Antibody Variants Against a DUF1330 Domain-Containing Protein

The target is a bacterial DUF1330 domain-containing protein. The site addressed by the binder, an antibody Fv, is mostly helical and mixes nonpolar, polar and charged side chains.

Target sequence: MPASQPRSEQIAALAKNPPEGDLYMLNLLKFRDRAVYEDGRETDLTGQQAYMIYGAAVQQIIEGFGGGLLFGGAANALVIGDGDLEWDWVGIMRYPSFEAFINMTQSEEYQKIHVHRDAGLEHQVLINCLDLPQSLSALQAATQ

Starting design: VH: EVTLKESGPALVKPTQTLTLTCTFSGFSLSTPGVGVGWIRQPPGKALEWLANIWASDDKYYNPSLKNRLTISKDTSKNQVVLTMTNMDPVDTATYYCARLRGSSYKVWGQGTMVTVSS VL: DIQMTQSPSSLSASVGDRVTITCLASEDIDEYLAWYQQKPGKAPKLLIYAAVVLKSGVPSRFSGSGSGTDYTLTISSLQPEDFATYYCQQGRSSAKTFGGGTKVEIK

This is the structural model for those sequences.
């Protein structure tokens, strides 16, 4: 399945009841074996290599909107669950607000590099998570 | 908090060069993903985009006017300057500068009326 | 460049009416669309960006919808302060082009 953009109804639903405070965008990524560019350019890049061109650039763009990468790592093994591990990479990006996220995705700088994301991804899921610092702080204190 | 203000001459003679300055506060053009654009509006007519400049110093011009337009920034002064050459009476309009974020103009200046006549 | 065709060019409505304004792009703009309100003698004011996202402080009676080439601004119950000219603007290309405007007048 190719990577997709958010649909207008998904964005409209978030806009109707916008999250307050920081957004934590969980990215689940599945890379293509070989990169495939919509403009038909020939390439020797793997899907992951093409995506990492986008990934390096988008980290800098996100900083301009007040956000940043909190976590990024290879998905190694399925510990609980049936079937095959569907994901190659997991990332968590923080944005200071819903407006910052939308303005980042709508920016000229983002649009220029988006071609590399589309070339590299077979499948992506993006889930907004809310900050729950009390519950997380309680868990951290319990393990110490 | 974010404000922009246009300044420049109210009256320009045909063939002269117009120079407009946008002075802004509450944001910086050193911040990635921030831009400033110029848009004009002839009396009783629609909005017409002129030019954008980004923090990256990338510049974009209305293709029908691009030989007449130059946009530049002075990040330390929080200013953007638009120059338009060879002015004509049809260029009479209100000129706006506006903060560009994402793909839209989030905050606008009040505009400055420029009349081109003998 | 991407042309934006806005319709109607003007309309007359009464307080409390539902008003719909449309904007047609010459090519797919992927929801890179904004709506602005302008009152006489004033600068435009952003209402909606990303086709559907209401700018902070804009009343909830305003909404945007659409995808691809076809976009709509809706005012669910027109108020006296809503009589103005409305513009759409595409942000898909580097040339941020505006529609021709829709004047909303008192009936």
């Amino acid at each position: 399945m190719p990577a997709s953009q958010p649909r207008s109804e998904q964005i409209a639903a978030l806009a109707k009841n916008p999250p307050e405070g920081d957004l934590y965008m969980l990215n689940l990524l599945k890379f293509r074996d070989r990169a495939v560019y919509e403009d038909g350019r020939e390439t020797d890049l793997t899907g992951q290599q093409a995506y990492m061109i986008y990934g390096a650039a988008v980290q800098q763009i996100i900083e301009g909107f007040g956000g940043g990468l909190l976590f990024g790592g290879a998905a190694n093994a399925l510990v609980i669950g049936d079937g095959d591990l569907e994901w190659d990479w997991v990332g968590i990006m923080r944005y200071p607000s819903f407006e910052a996220f939308i303005n980042m995705t709508q920016s000229e700088e983002y649009q220029k590099i988006h071609v590399h994301r589309d070339a590299g991804l077979e499948h992506q899921v993006l889930i907004n998570c809310l900050d729950l610092p009390q519950s997380l702080s309680a868990l951290q204190a319990a393990t110490q | 908090e974010v404000t922009l203000k246009e300044s420049g001459p109210a009256l320009v003679k045909p063939t002269q060069t117009l120079t407009l300055t946008c002075t802004f506060s509450g944001f910086s053009l050193s911040t990635p993903g921030v831009g400033v654009g110029w848009i004009r509006q002839p009396p009783g007519k629609a909005l017409e985009w002129l030019a954008n400049i980004w923090a990256s110093d990338d510049k974009y011009y209305n293709p029908s006017l691009k030989n007449r337009l130059t946009i530049s920034k002075d990040t330390s002064k929080n200013q953007v300057v638009l120059t338009m050459t060879n002015m004509d009476p049809v260029d009479t309009a209100t000129y706006y500068c506006a903060r560009l974020r994402g793909s839209s103009y989030k905050v606008w200046g009040q505009g400055t009326m420029v009349t081109v006549s003998s | 460049d991407i042309q934006m065709t806005q319709s109607p060019s003007s309309l007359s409505a009464s307080v409390g009416d539902r008003v719909t304004i449309t904007c047609l792009a010459s090519e797919d703009i992927d929801e890179y669309l904004a709506w602005y309100q302008q009152k006489p003698g004033k600068a435009p004011k952003l209402l909606i960006y990303a086709a559907v996202v209401l700018k902070s402080g804009v009343p909830s009676r305003f909404s945007g919808s659409g995808s691809g080439t076809d976009y709509t601004l809706t005012i669910s119950s027109l108020q006296p302060e809503d009589f103005a000219t409305y513009y759409c603007q595409q942000g898909r290309s580097s040339a941020k082009t505006f529609g021709g405007g829709t004047k909303v007048e008192i009936k």

All structures and binding effects here are predicted by a model, and none comes from an experiment. Numbering runs sequentially along each chain, without an antibody scheme. Each mutant is made from, and compared with, the incumbent, meaning the best design so far.

1. Problem: What does heavy-chain W54L do in CDR-H2? Solution: Predicted affinity is much higher, and the mutant becomes the incumbent. Leucine rests against target Glu108, as tryptophan did. Elsewhere, light-chain Tyr32 gains a hydrogen bond to target Gln111, while heavy-chain Ser103 and light-chain Ala50 lose contacts with target Gln106. The smaller side chain may let the interface settle better, though the contacts do not explain so large a gain.

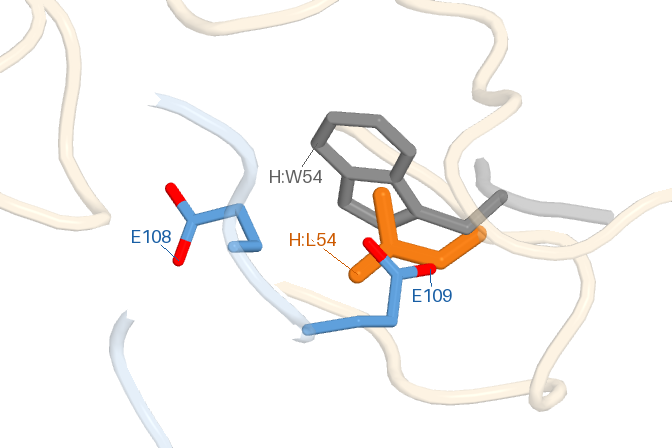
Heavy-chain W54L beside target Glu108 and Glu109, with the old side chain gray, the new one orange and target residues blue. Each close-up shows one of several predicted models, with close polar atoms joined by dashes; some don't hold up in repeat predictions, and the text doesn't count them.

2. Problem: How does light-chain V52D fare in CDR-L2? Solution: It gives much lower predicted affinity, so the incumbent stays. Valine only grazes target Ala12 and Ala15, and the mutant cannot be placed reliably on the target. A plausible cost is bringing a charge against nonpolar side chains that cannot replace the water around it.

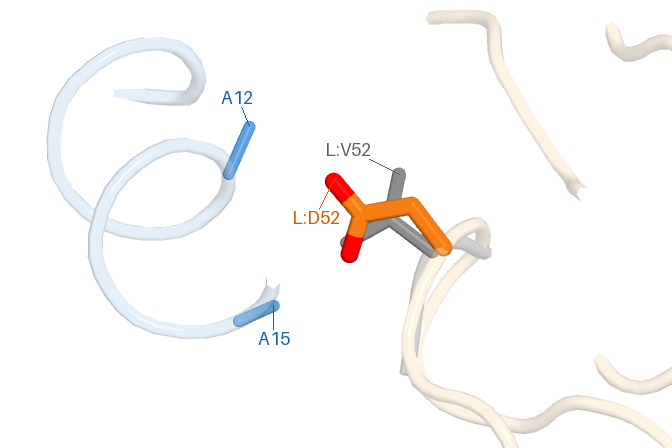
Light-chain V52D, laid onto the earlier design's pose, beside target Ala12 and Ala15.

3. Problem: What follows from light-chain E31L in CDR-L1? Solution: Predicted affinity is higher, and the edit is kept. Glutamate's hydrogen bond to target Ser8 gives way to leucine packing against target Ser8 and Ile11, while the backbone bond to target Gln106 survives. Light-chain Val52 also comes to rest on Ile11 of the target, suggesting that this helix face suits nonpolar partners.

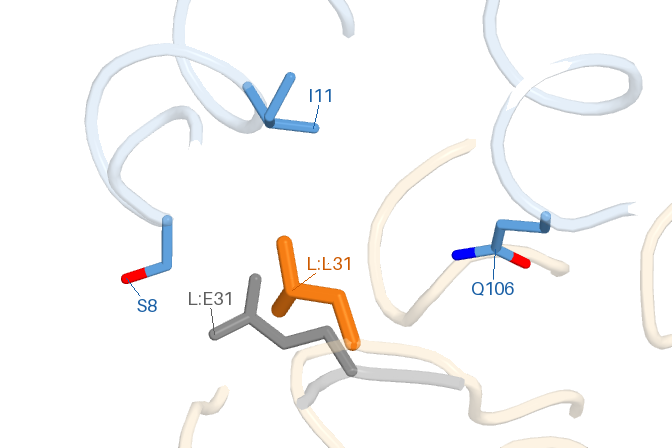
Light-chain E31L with target Ser8, Ile11 and Gln106.

4. Problem: What is the effect of heavy-chain K106Q in CDR-H3? Solution: Predicted affinity is about the same, and the incumbent stands. Lysine hydrogen-bonds to target Asn103, whereas glutamine only brushes that residue and target Glu99. A new salt bridge from light-chain Lys55 to target Glu99 may offset the loss.

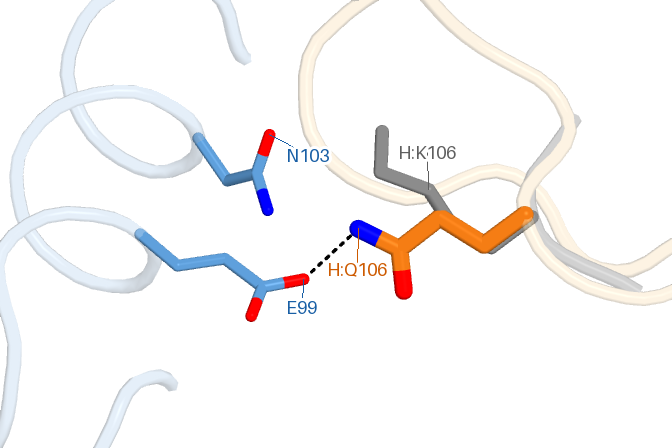
Heavy-chain K106Q with target Glu99 and Asn103.

5. Problem: What happens with heavy-chain S103T/light-chain S94N, in CDR-H3 and CDR-L3? Solution: The pair has much lower predicted affinity and is dropped. Heavy-chain Ser103's hydrogen bond to target Gln106 is replaced by one between backbones, and light-chain Asn94 loses serine's bond to target Glu108. Heavy-chain Arg101 also loses its bond to the backbone of target Gly64. Threonine's extra methyl may shift CDR-H3, but the two edits' effects cannot be separated.

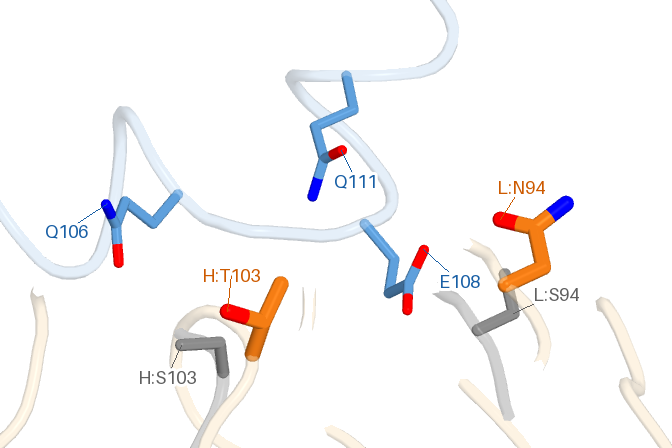
Heavy-chain S103T/light-chain S94N with target Gln106, Glu108 and Gln111.

6. Problem: How does heavy-chain R101P in CDR-H3 compare? Solution: Predicted affinity hardly moves, so arginine stays. Its bond to the target Gly64 backbone and its packing against target Phe65 are exchanged for proline packing against target Asn103. Heavy-chain Lys106 trades its bond to target Asn103 for a salt bridge with target Glu99, and heavy-chain Tyr60 meets target Glu108. These gains may balance the losses.

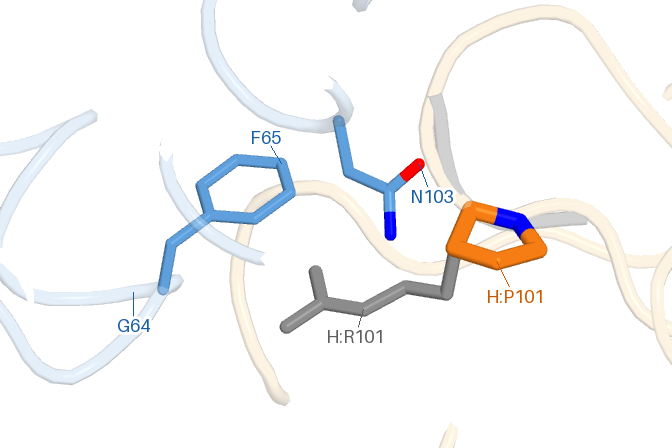
Heavy-chain R101P with target Gly64, Phe65 and Asn103.

7. Problem: What does the light-chain framework edit Y49K do? Solution: Predicted affinity is lower, and the incumbent holds. Tyrosine lies across target Glu99, Ile102 and Asn103; lysine forms a salt bridge with the first, packs against the second and hydrogen-bonds to the third. Heavy-chain Tyr60 and Ser103 gain contacts, but heavy-chain Thr31 and Arg101 lose theirs with target Gly64, and heavy-chain Lys106 loses its bond to target Asn103. The new polar contacts apparently do not repay the missing ring and the rearrangement.

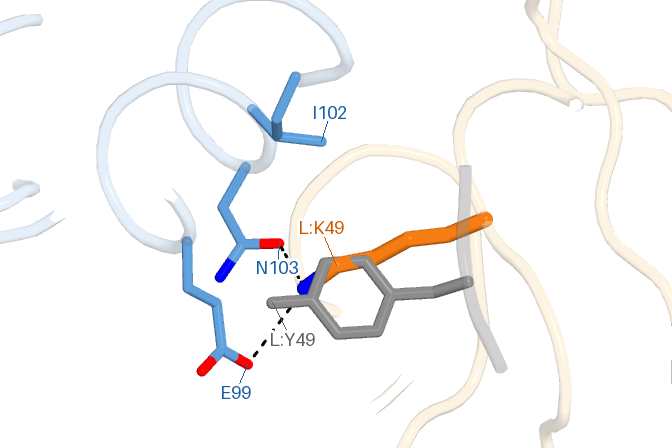
Light-chain Y49K with target Glu99, Ile102 and Asn103.

8. Problem: What comes of heavy-chain P32I/light-chain Y32F, in CDR-H1 and CDR-L1? Solution: The mutant has higher predicted affinity, and both edits carry forward. Where proline touched target Gly64, isoleucine packs against target Gln60 and Ile61. Phenylalanine keeps tyrosine's packing against target Gln106 and Gln111, without the hydrogen bond to the latter. Heavy-chain Tyr60 also gains contact with target Glu108. Better nonpolar packing is a likely reason, though neither edit can be credited alone.

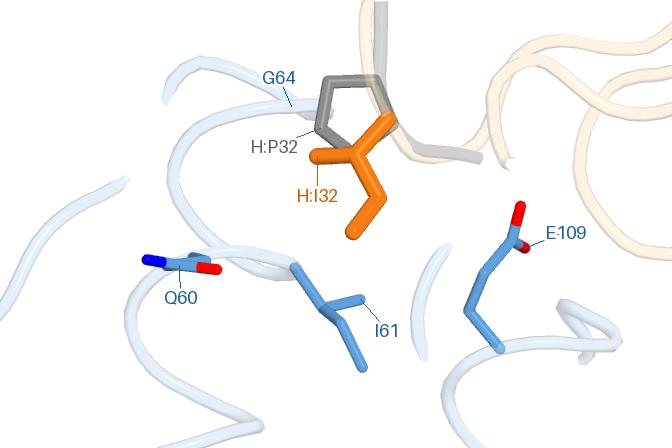
Heavy-chain P32I with target Gln60, Ile61, Gly64 and Glu109.

9. Problem: How does heavy-chain G33V/light-chain K96N, in CDR-H1 and CDR-L3, fare? Solution: Predicted affinity is much lower, and neither edit is kept. Valine packs against target Ile61, Gly64 and Phe65, but glycine's backbone bond to target Glu109 disappears, as do the contacts of heavy-chain Thr31 and Arg101 with target Gly64. Asparagine offers no lasting contact in place of lysine's salt bridge with target Glu108. Loop crowding, the lost charge pair or both could be responsible.

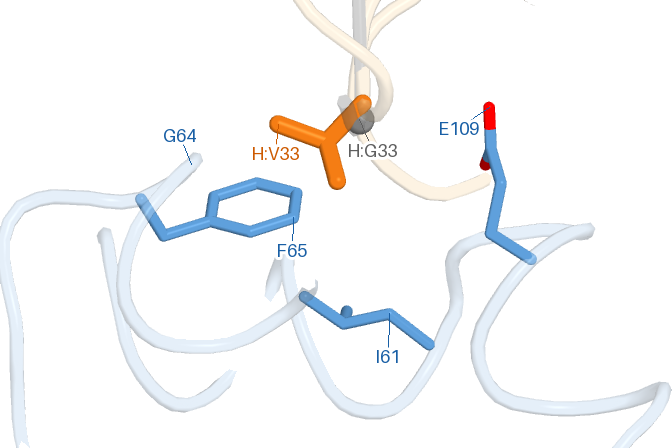
Heavy-chain G33V with target Ile61, Gly64, Phe65 and Glu109.

10. Problem: What does light-chain D30G do in CDR-L1? Solution: It leaves predicted affinity essentially unchanged, and the incumbent remains. Neither aspartate nor glycine holds a consistent contact with the target, which fits the indifferent result.

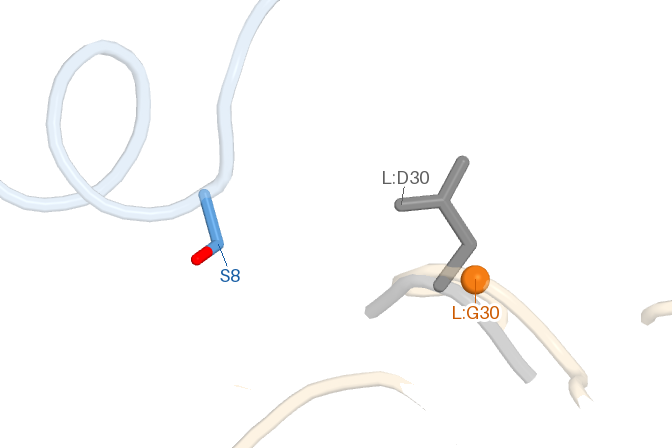
Light-chain D30G with target Ser8.

11. Problem: What follows from light-chain S94H in CDR-L3? Solution: Predicted affinity stays level, so serine is retained. Histidine hydrogen-bonds to target Glu108 just as serine does, although heavy-chain Tyr60 stops packing against that glutamate. There seems to be room for a larger polar side chain, but no reward.

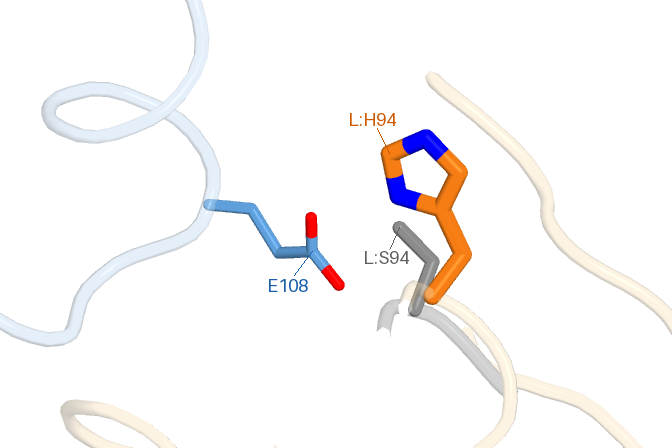
Light-chain S94H with target Glu108.

12. Problem: How does heavy-chain I32Y in CDR-H1 compare? Solution: Predicted affinity is similar, and isoleucine stays. Tyrosine preserves the packing against target Gln60 and Ile61 and also reaches target Glu109. The shared packing may be what counts, since the extra contact brings no clear benefit.

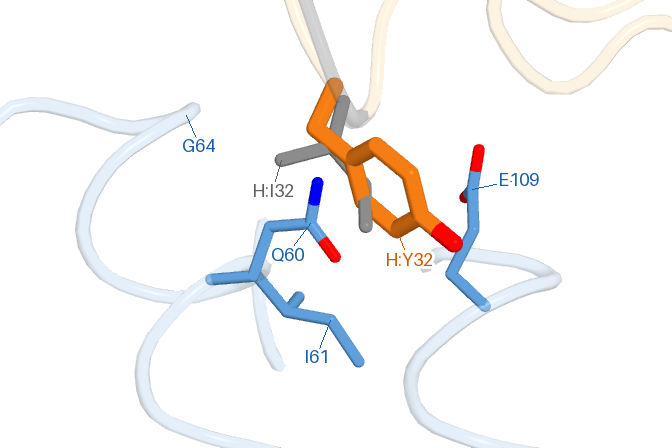
Heavy-chain I32Y with target Gln60, Ile61, Gly64 and Glu109.

13. Problem: What happens with heavy-chain V34D/light-chain S94T, in CDR-H1 and CDR-L3? Solution: There is little change in predicted affinity, and the incumbent stands. Heavy-chain position 34 makes no stable target contact with either side chain. Threonine only skims target Glu108, losing serine's hydrogen bond, and heavy-chain Tyr60 loses its packing there. Unless the edits offset each other, both contacts appear dispensable.

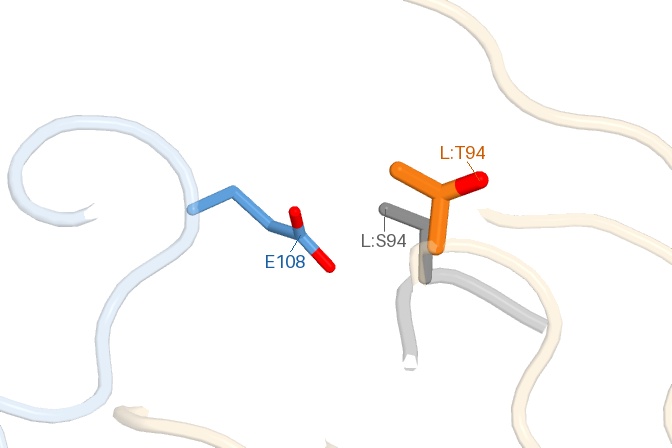
Light-chain S94T with target Glu108.

14. Problem: What is the effect of heavy-chain G33Y/light-chain S94Y, in CDR-H1 and CDR-L3? Solution: Predicted affinity comes out lower, and the pair is dropped. Heavy-chain Tyr33 spreads over target Gln60, Ile61, Gly64, Phe65 and Glu109 but lacks glycine's backbone bond to the last. Heavy-chain Ile32 shifts from target Ile61 to Gly64, with which heavy-chain Thr31 and Arg101 lose contact. Light-chain Tyr94 scarcely reaches target Glu108, serine's bonding partner. The resemblance to mutant 9 suggests that bulk at heavy-chain position 33 displaces the loop, though no mutant isolates it.

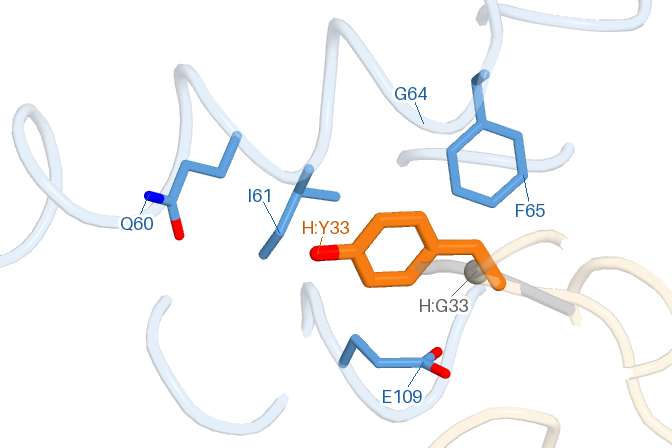
Heavy-chain G33Y with target Gln60, Ile61, Gly64, Phe65 and Glu109.

The best design overall is mutant 8, carrying heavy-chain P32I/W54L and light-chain E31L/Y32F. Its predicted affinity is much higher than that of the start, and its interface is modelled with confidence.

Final design: VH: EVTLKESGPALVKPTQTLTLTCTFSGFSLSTIGVGVGWIRQPPGKALEWLANILASDDKYYNPSLKNRLTISKDTSKNQVVLTMTNMDPVDTATYYCARLRGSSYKVWGQGTMVTVSS VL: DIQMTQSPSSLSASVGDRVTITCLASEDIDLFLAWYQQKPGKAPKLLIYAAVVLKSGVPSRFSGSGSGTDYTLTISSLQPEDFATYYCQQGRSSAKTFGGGTKVEIK

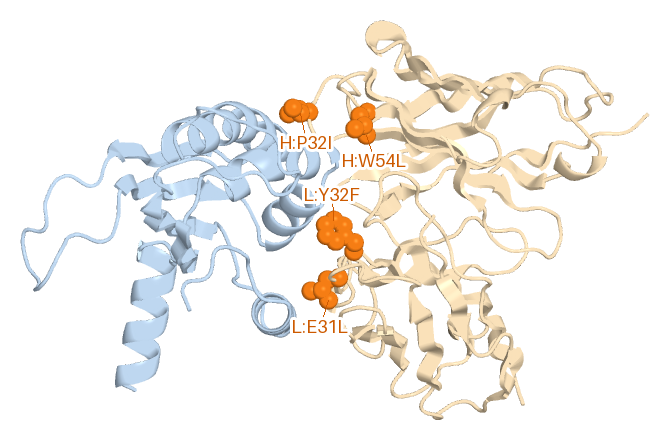
The final complex, with the target pale blue, the binder pale orange and side chains that differ from the start as orange spheres.

What does this target want from a binder? The predictions favor nonpolar packing: leucine over tryptophan at heavy-chain 54 against target Glu108, and leucine at light-chain 31 against target Ser8 and Ile11. As a pair, they favor heavy-chain Ile32 on target Gln60 and Ile61, where tyrosine also serves, and light-chain Phe32 on target Gln106 and Gln111.

Polar contacts complete the modelled interface. Heavy-chain Asp58 and Tyr60, never varied, engage target Lys112. On the evidence of paired edits, the predictions favor keeping light-chain Lys96 for target Glu108, heavy-chain Gly33 for target Glu109 and heavy-chain Ser103 for target Gln106. Heavy-chain 101 and 106 and light-chain 30 and 94 tolerate some change. The predictions disfavor aspartate at light-chain 52, lysine in place of the ring at light-chain 49 and probably bulk at heavy-chain 33, even though the last two create new contacts.